# Mutating a minibinder against a DUF4426 domain-containing protein

The target is a DUF4426 domain-containing protein from an unclassified Pseudoalteromonas.

Target sequence: MKALLYSLILSVLCMAPSYAAQDDVQGGQFKNLGHWQVHYIAFPSTTIAPQVARSYNLERAGDRALINISVLKNDKPQTVAISGVAKNLLGQSEELEFQEIKEGDSVYYIAQMRFEDEETYRFEITLTQGTTVEVLRFHQKLYKD

Starting binder: MKEEEFKELLNEVEDPQVKEQYERFLEFYKKHGGKAKLLLEVQFQQFYHELRKQGNDEQAKKMLKAFQEFIQ

In silico complex, binder last:
Amino acid sequence: MKALLYSLILSVLCMAPSYAAQDDVQGGQFKNLGHWQVHYIAFPSTTIAPQVARSYNLERAGDRALINISVLKNDKPQTVAISGVAKNLLGQSEELEFQEIKEGDSVYYIAQMRFEDEETYRFEITLTQGTTVEVLRFHQKLYKD
Amino acid sequence: MKEEEFKELLNEVEDPQVKEQYERFLEFYKKHGGKAKLLLEVQFQQFYHELRKQGNDEQAKKMLKAFQEFIQ
Repeated sequence: MKALLYSLILSVLCMAPSYAAQDDVQGGQFKNLGHWQVHYIAFPSTTIAPQVARSYNLERAGDRALINISVLKNDKPQTVAISGVAKNLLGQSEELEFQEIKEGDSVYYIAQMRFEDEETYRFEITLTQGTTVEVLRFHQKLYKD
Repeated sequence: MKEEEFKELLNEVEDPQVKEQYERFLEFYKKHGGKAKLLLEVQFQQFYHELRKQGNDEQAKKMLKAFQEFIQ
């Protein structure tokens, strides 16, 4: 849309992928925190099938996103105490209240938050198990449908 | 099963990271079937997010529609 000159410069930038934001462009968003592999993603609630959302008492709304966290140790799901906040780029914050969900052998945590289209959110999530405490930090841009 | 529809859409995706996420999703679905539907939705979001981030809105909506039919 913008000038053809910017198209050429954009091509060069695409050839040098954003390694500083590798968590956003790599498949399988996870981080190794101590002995844990922590998987994470945030996404719009409206992309969840309505019957799935109802089955888990999740609200589908145009201004609501879901955050999923799962903790593995040696490929085995872990139950943890979890708390966190989400901040936009202006520093406005919302506390995250996670619910634990067990499905078969899987254990994971879902929280809901408000979001604006094309807004980037920074997450700071504390995970506790016994005396182990780890903090997950990531950011993700969210899009409305 | 709609797995072949997803494989056909894979031929339209050129970014290796997006293709890897799609293949991870299919492998996860084969392993768990429909038993972990919310987690399956979550795994699909990695793929969907990447398409939207790349500005491929039309392809992302196409894949979302196919996924919703697939997961039913």

Every structure and outcome here is a model's prediction, and none comes from a laboratory measurement.

## Design 1: E41H

Glu41, on the binder's third helix, rests against target Ile48 and hydrogen-bonds to the backbone of target Ala49. With histidine here, predicted affinity rises, and this design becomes the current lead. The binder shifts, and His41 keeps both contacts while adding target Val52. The ring probably suits this nonpolar patch better than a carboxylate does, while still offering a polar atom to the backbone.

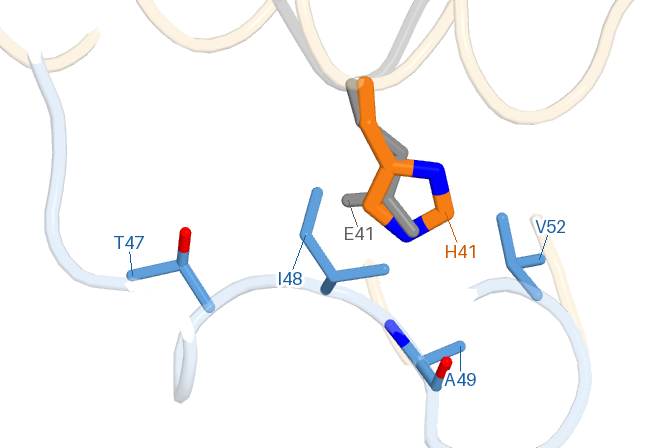
E41H, with the old side chain gray, the new one orange, and target Thr47, Ile48, Ala49 and Val52 blue. Here and below, any dashes link polar atoms that lie close in one sampled model; the text goes by what most predictions agree on, which may be fewer bonds.

## Design 2: Q45N

One turn along, Gln45 lies against target Phe43 and Thr47, hydrogen-bonding to the latter. Shortening it to asparagine is predicted to strengthen binding, and the mutation is kept. Asn45 has the same partners, so the shorter amide may help by reseating the binder. Binder Tyr48 now meets target Thr47, and binder Gln68 reaches target Thr46 and Ala49, although contacts to target Val52 and Tyr40 are lost elsewhere.

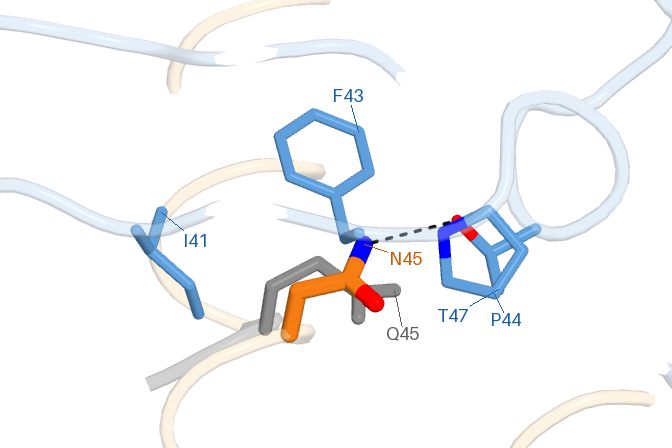
Q45N beside target Ile41, Phe43, Pro44 and Thr47.

## Design 3: L64P

Leu64, on binder helix 4, touches target Thr47. Predicted affinity falls sharply with proline, and no reliable complex emerges. Proline lacks the backbone NH that a helix needs, so the damage probably extends to the binder's fold.

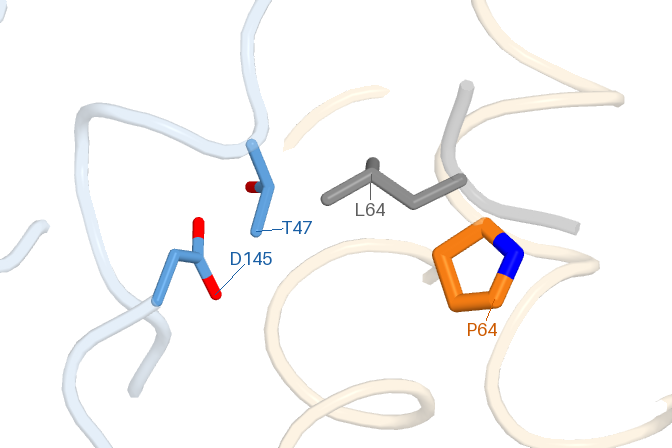
L64P overlaid on the earlier pose, near target Thr47 and Asp145.

## Design 4: H41I

The current lead's His41 contacts target Ile48 and Val52 and bonds to the Ala49 backbone. Isoleucine has a strongly negative predicted effect. The binder cannot be placed with confidence, plausibly because a branched hydrocarbon reproduces neither the flat ring nor its hydrogen bond.

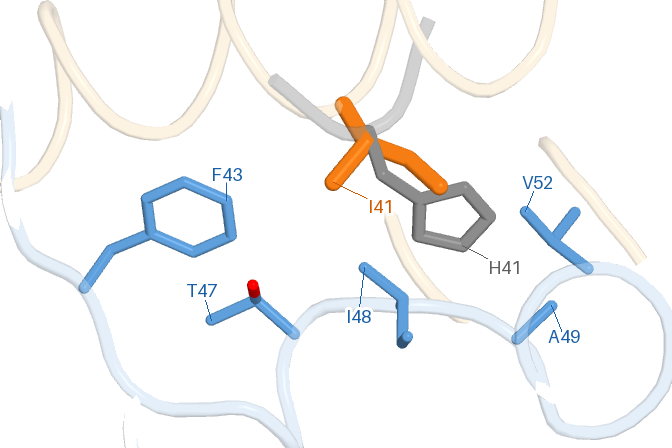
H41I with target Phe43, Thr47, Ile48, Ala49 and Val52.

## Design 5: E20A

Glu20, on binder helix 2, has no consistent partner on the target. Trimming it to alanine leaves predicted affinity about level, and the current lead stands. The pose moves, but Ala20 only grazes target Leu8, suggesting a peripheral position.

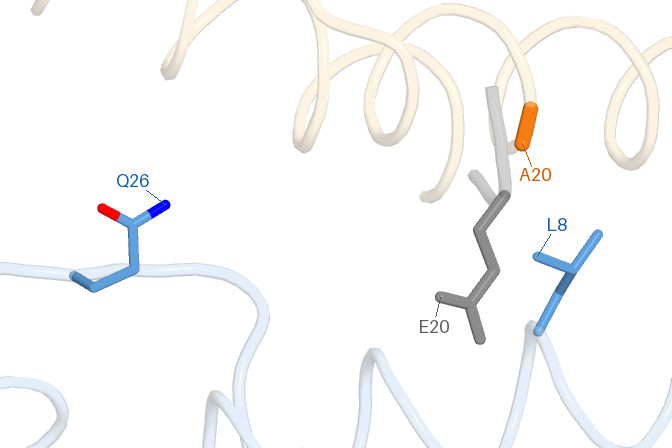
E20A with target Leu8 and Gln26.

## Design 6: L38F

Early in binder helix 3, Leu38 nestles among target Tyr56, Leu58, Tyr108 and Ile110. Phenylalanine is predicted to weaken binding, so leucine stays. The ring retains those neighbours and adds target Ile48, Val52 and Leu66 as the binder shifts. Touching more need not mean fitting better: the extra bulk may compromise how the helix sits.

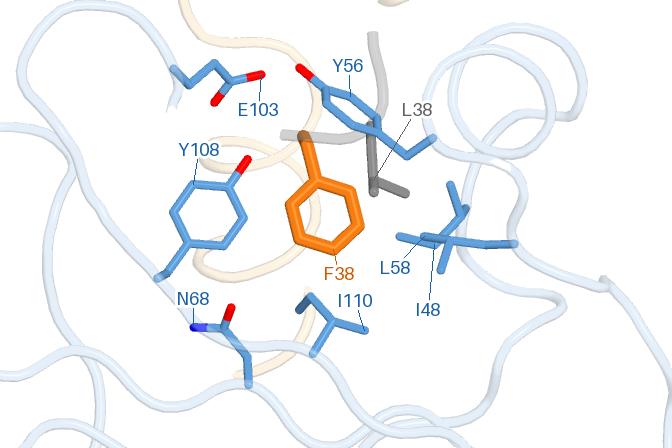
L38F among target Ile48, Tyr56, Leu58, Tyr108 and Ile110.

## Design 7: L39R

Next door, binder Leu39 leans on target Tyr108. The predicted effect of arginine is neutral, and it is not adopted. Arg39 still meets Tyr108, and in the shifted pose binder residues 37 to 39 make backbone hydrogen bonds to target Glu103. Lost packing against target Leu58 and Phe43 may cancel that gain.

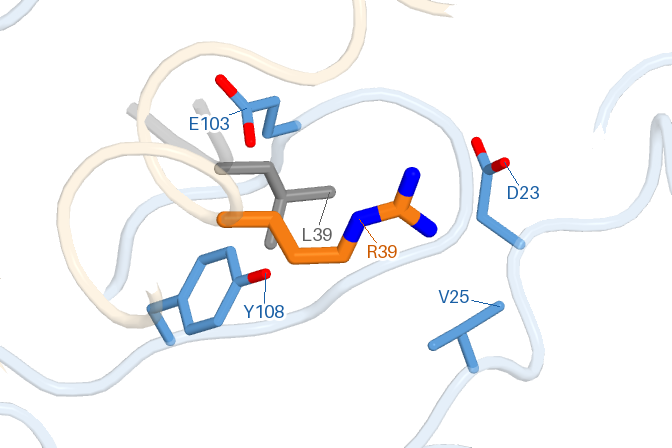
L39R near target Glu103 and Tyr108, with the old binder overlaid on the new pose.

## Design 8: H41L

Leucine now replaces binder His41, the partner of target Ile48, Ala49 and Val52. Predicted affinity falls steeply, with no dependable pose to inspect. Since isoleucine does likewise, hydrophobicity alone seems insufficient here. Both lack the hydrogen-bonding side chain that glutamate and histidine offer to Ala49.

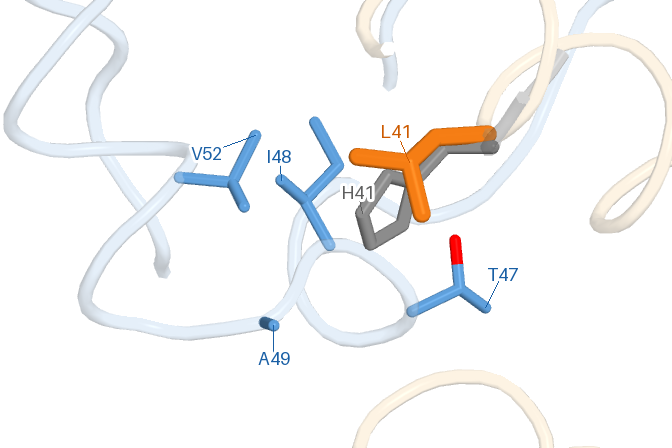
H41L overlaid on the earlier pose, beside target Thr47, Ile48, Ala49 and Val52.

## Design 9: K37Y+R52L

At opposite ends of binder helix 3, Lys37 touches target Val52 and Arg52 touches target Tyr143. Together the mutations are predicted to weaken binding greatly, and neither is kept. The pose is too uncertain to read. Added bulk at 37 or lost charge at 52 could be responsible, but the pair cannot separate them.

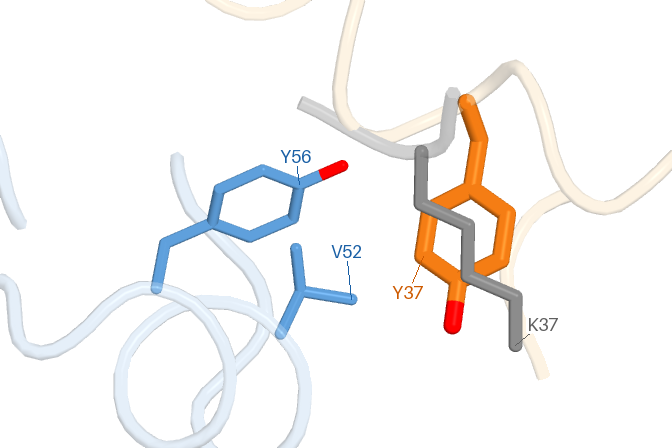
K37Y overlaid on the earlier pose, near target Val52 and Tyr56.

## Design 10: K53Y

Lys53, late in binder helix 3, only brushes target Tyr143. Tyrosine makes no appreciable difference to predicted affinity and is set aside. The ring finds target Gln26, and the shifted binder trades a contact with target Ile110 for one with Gly28, apparently an even exchange.

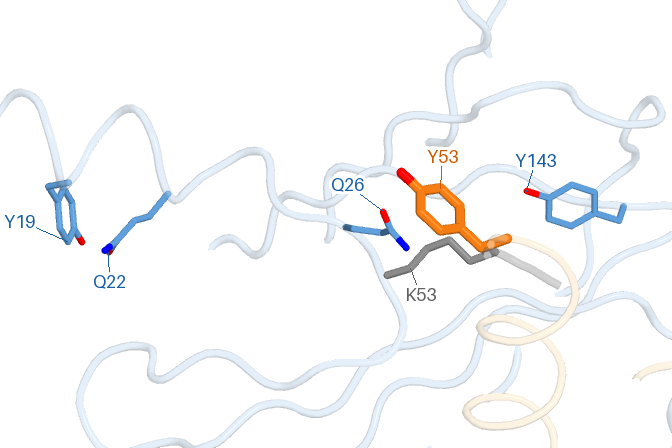
K53Y with target Tyr19, Gln22, Gln26 and Tyr143.

## Design 11: Q46Y

Midway along binder helix 3, Gln46 hydrogen-bonds to target Gln29 and lies against target Ile41. The predicted effect of tyrosine is positive, and it joins the current lead. In an adjusted pose, Tyr46 gives up the Gln29 bond, keeps Ile41 and covers target Gly27 and Gly28. Glycines leave the backbone exposed, which likely makes a good platform for an aromatic ring.

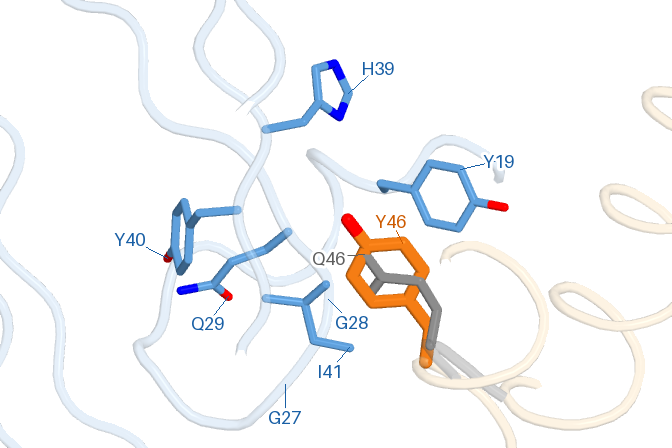
Q46Y with target Gly27, Gly28, Gln29, Tyr40 and Ile41.

## Design 12: Q68L

From binder helix 4, Gln68 bonds to the backbone of target Thr46 and Thr47 and touches Ala49. Predicted affinity holds steady with leucine, so the current lead is unchanged. Leu68 keeps only Ala49. Binder Leu38 regains target Val52, while binder Gln72 loses contacts and binder Arg52 loses its salt bridge to target Asp145. The glutamine's hydrogen bonds appear dispensable, perhaps because water can replace them.

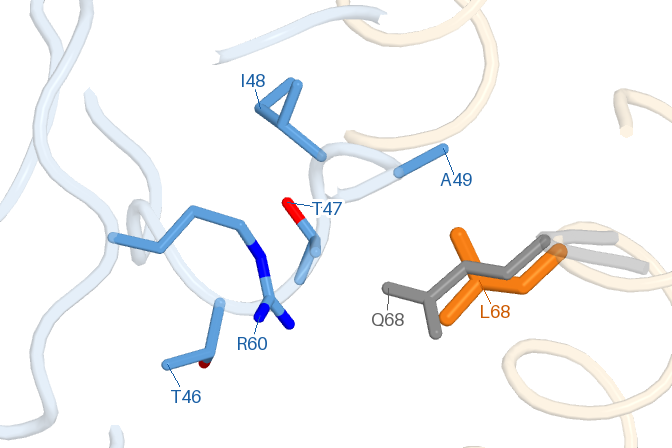
Q68L near target Thr46, Thr47, Ile48, Ala49 and Arg60.

## Design 13: I71V

Ile71, near the binder's C terminus, makes glancing contact with target Ala49. Valine is neutral for predicted binding and is not carried forward. Although the pose shifts, Val71 skims the same residue, so the missing carbon probably contributes little.

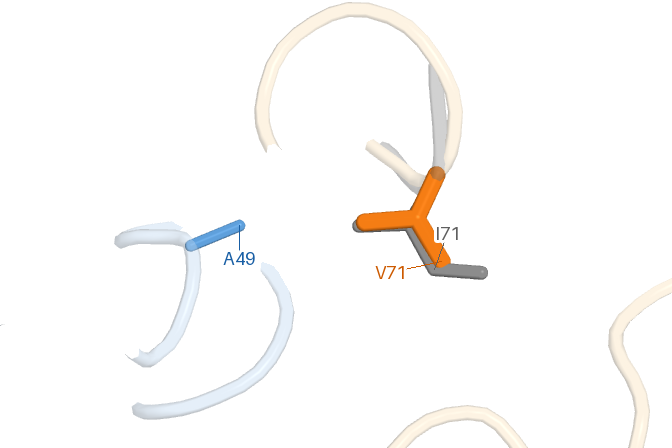
I71V beside target Ala49.

## Design 14: R52H

Binder Arg52 engages the target's C terminus, lying on Tyr143, bonding to the Lys144 backbone and forming a salt bridge with Asp145. Predicted affinity falls with histidine, and arginine stays. Only the Tyr143 contact survives, and binder Gln72 also loses target Gln51. Shorter and mostly uncharged, histidine presumably cannot serve this acidic end of the target as well.

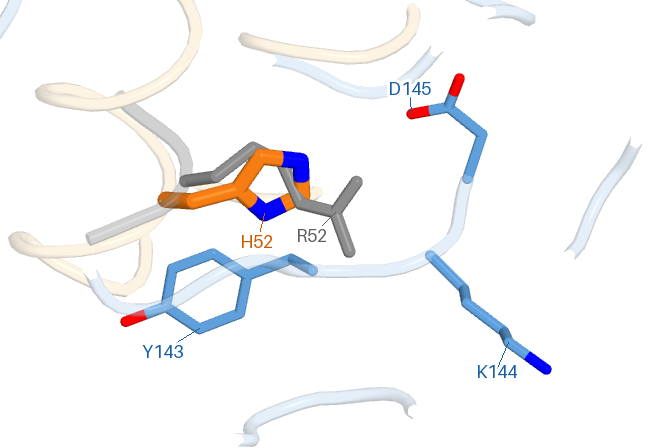
R52H with target Tyr143, Lys144 and Asp145.

## Design 15: G34F+Q68L

Gly34 sits in a binder loop without a stable target contact, while Gln68 meets target Thr46, Thr47 and Ala49. The pair is predicted to strengthen binding, and both mutations enter the current lead. Phe34 finds no lasting partner, and the contact changes match those of Q68L alone, which is neutral on the same background. That points to G34F, by itself or together with Leu68, though the contacts do not show why.

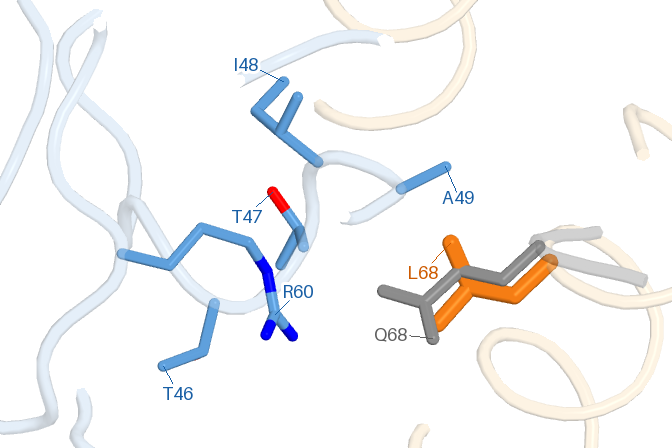
Q68L, one of the paired mutations, with target Thr46, Thr47 and Ala49.

## Design 16: H49M

His49, on binder helix 3, contacts target Gln140 and Tyr143. Predicted affinity rises with methionine, which is carried forward. Met49 keeps Tyr143 and exchanges Gln140 for target Phe43 and Pro44. A flexible, nonpolar side chain likely fits among these rings better than a polar imidazole.

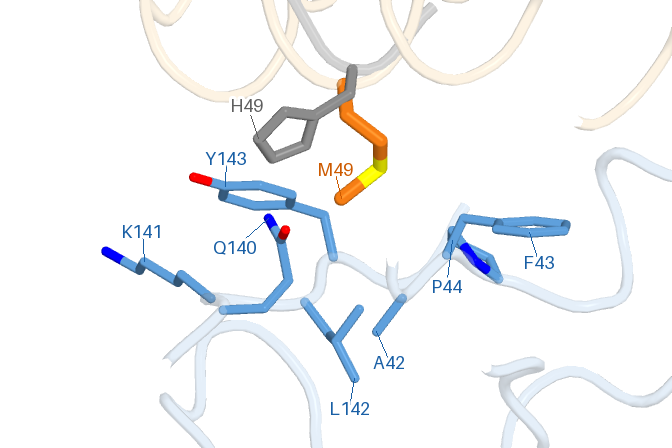
H49M among target Phe43, Pro44, Gln140 and Tyr143.

## Design 17: L39F+L64M

Binder Leu39 touches target Tyr108 and makes a backbone hydrogen bond to target Glu103, while binder Leu64 meets target Thr47. The predicted effect is strongly negative, and both leucines stay. The new residues keep those partners, but the binder moves. Its Leu38 trades target Ile48 and Leu58 for Ile110, and contacts appear at target Leu142 and Asp145. Unseating Leu38 may be the cost, though neither mutation can be blamed individually.

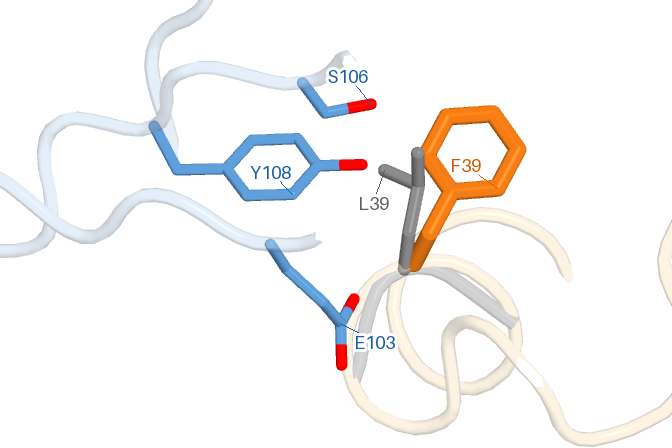
L39F near target Glu103, Ser106 and Tyr108, with the old binder overlaid on the new pose.

## Design 18: E3D

Glu3, on binder helix 1, makes no persistent contact with the target. Aspartate is predicted to weaken binding and is dropped. Asp3 has no steady partner either, and the only change is that binder Met49 gains target Leu142, so the contacts leave this loss unexplained.

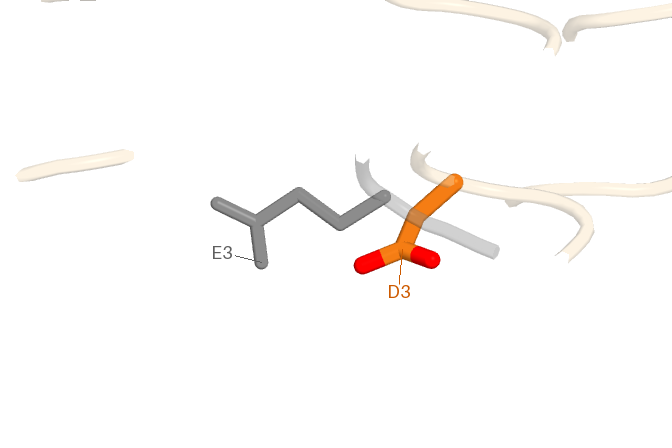
E3D, with the old binder overlaid on the new pose and no target residue near enough to draw.

## Design 19: R24N

Arg24, on binder helix 2, lies against target Gly27. With asparagine, predicted affinity is essentially unchanged, and the current lead stands. Asn24 loses the contact, which suggests that it is worth little.

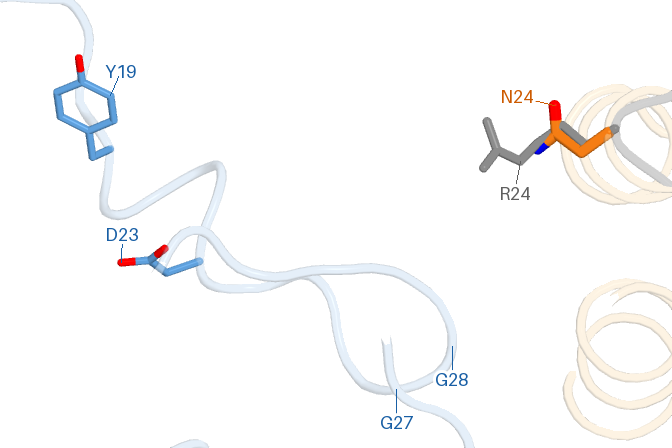
R24N with target Tyr19, Asp23, Gly27 and Gly28.

## The final design

Design 16 is the best overall. It carries G34F+E41H+Q45N+Q46Y+H49M+Q68L, has a confidently modelled interface, and is predicted to bind far better than the starting binder.

Final sequence: MKEEEFKELLNEVEDPQVKEQYERFLEFYKKHGFKAKLLLHVQFNYFYMELRKQGNDEQAKKMLKAFLEFIQ

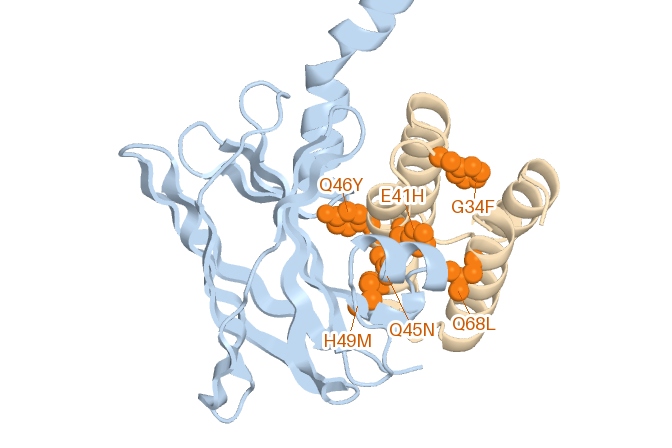
The final complex, with the target pale blue, the binder pale orange and the mutated side chains as orange spheres.

## What this target wants

The predictions favor an interface carried by binder helix 3. Near its start, Leu38 fills the hydrophobic patch around target Tyr56, Leu58 and Tyr108, while the neighbouring backbone bonds to target Glu103. Position 41 does best with histidine, which combines packing with a hydrogen bond to target Ala49.

Further along, the preferences are a short amide at 45 for target Thr47, an aromatic ring at 46 over target Gly28 and Ile41, and a flexible nonpolar chain at 49 for target Phe43, Pro44 and Tyr143. Arginine at 52 supplies the reach and charge for target Asp145. Helix 4 adds leucines at 64 and 68 against target Thr47 and Ala49, and Phe34 is favored alongside Leu68 for reasons that remain unclear.

The predictions argue against aliphatic residues at 41, phenylalanine at 38, histidine at 52, proline at 64 and aspartate at 3, as well as the pairs K37Y+R52L and L39F+L64M. The mutations tried at binder positions 20, 24, 53 and 71 make little predicted difference.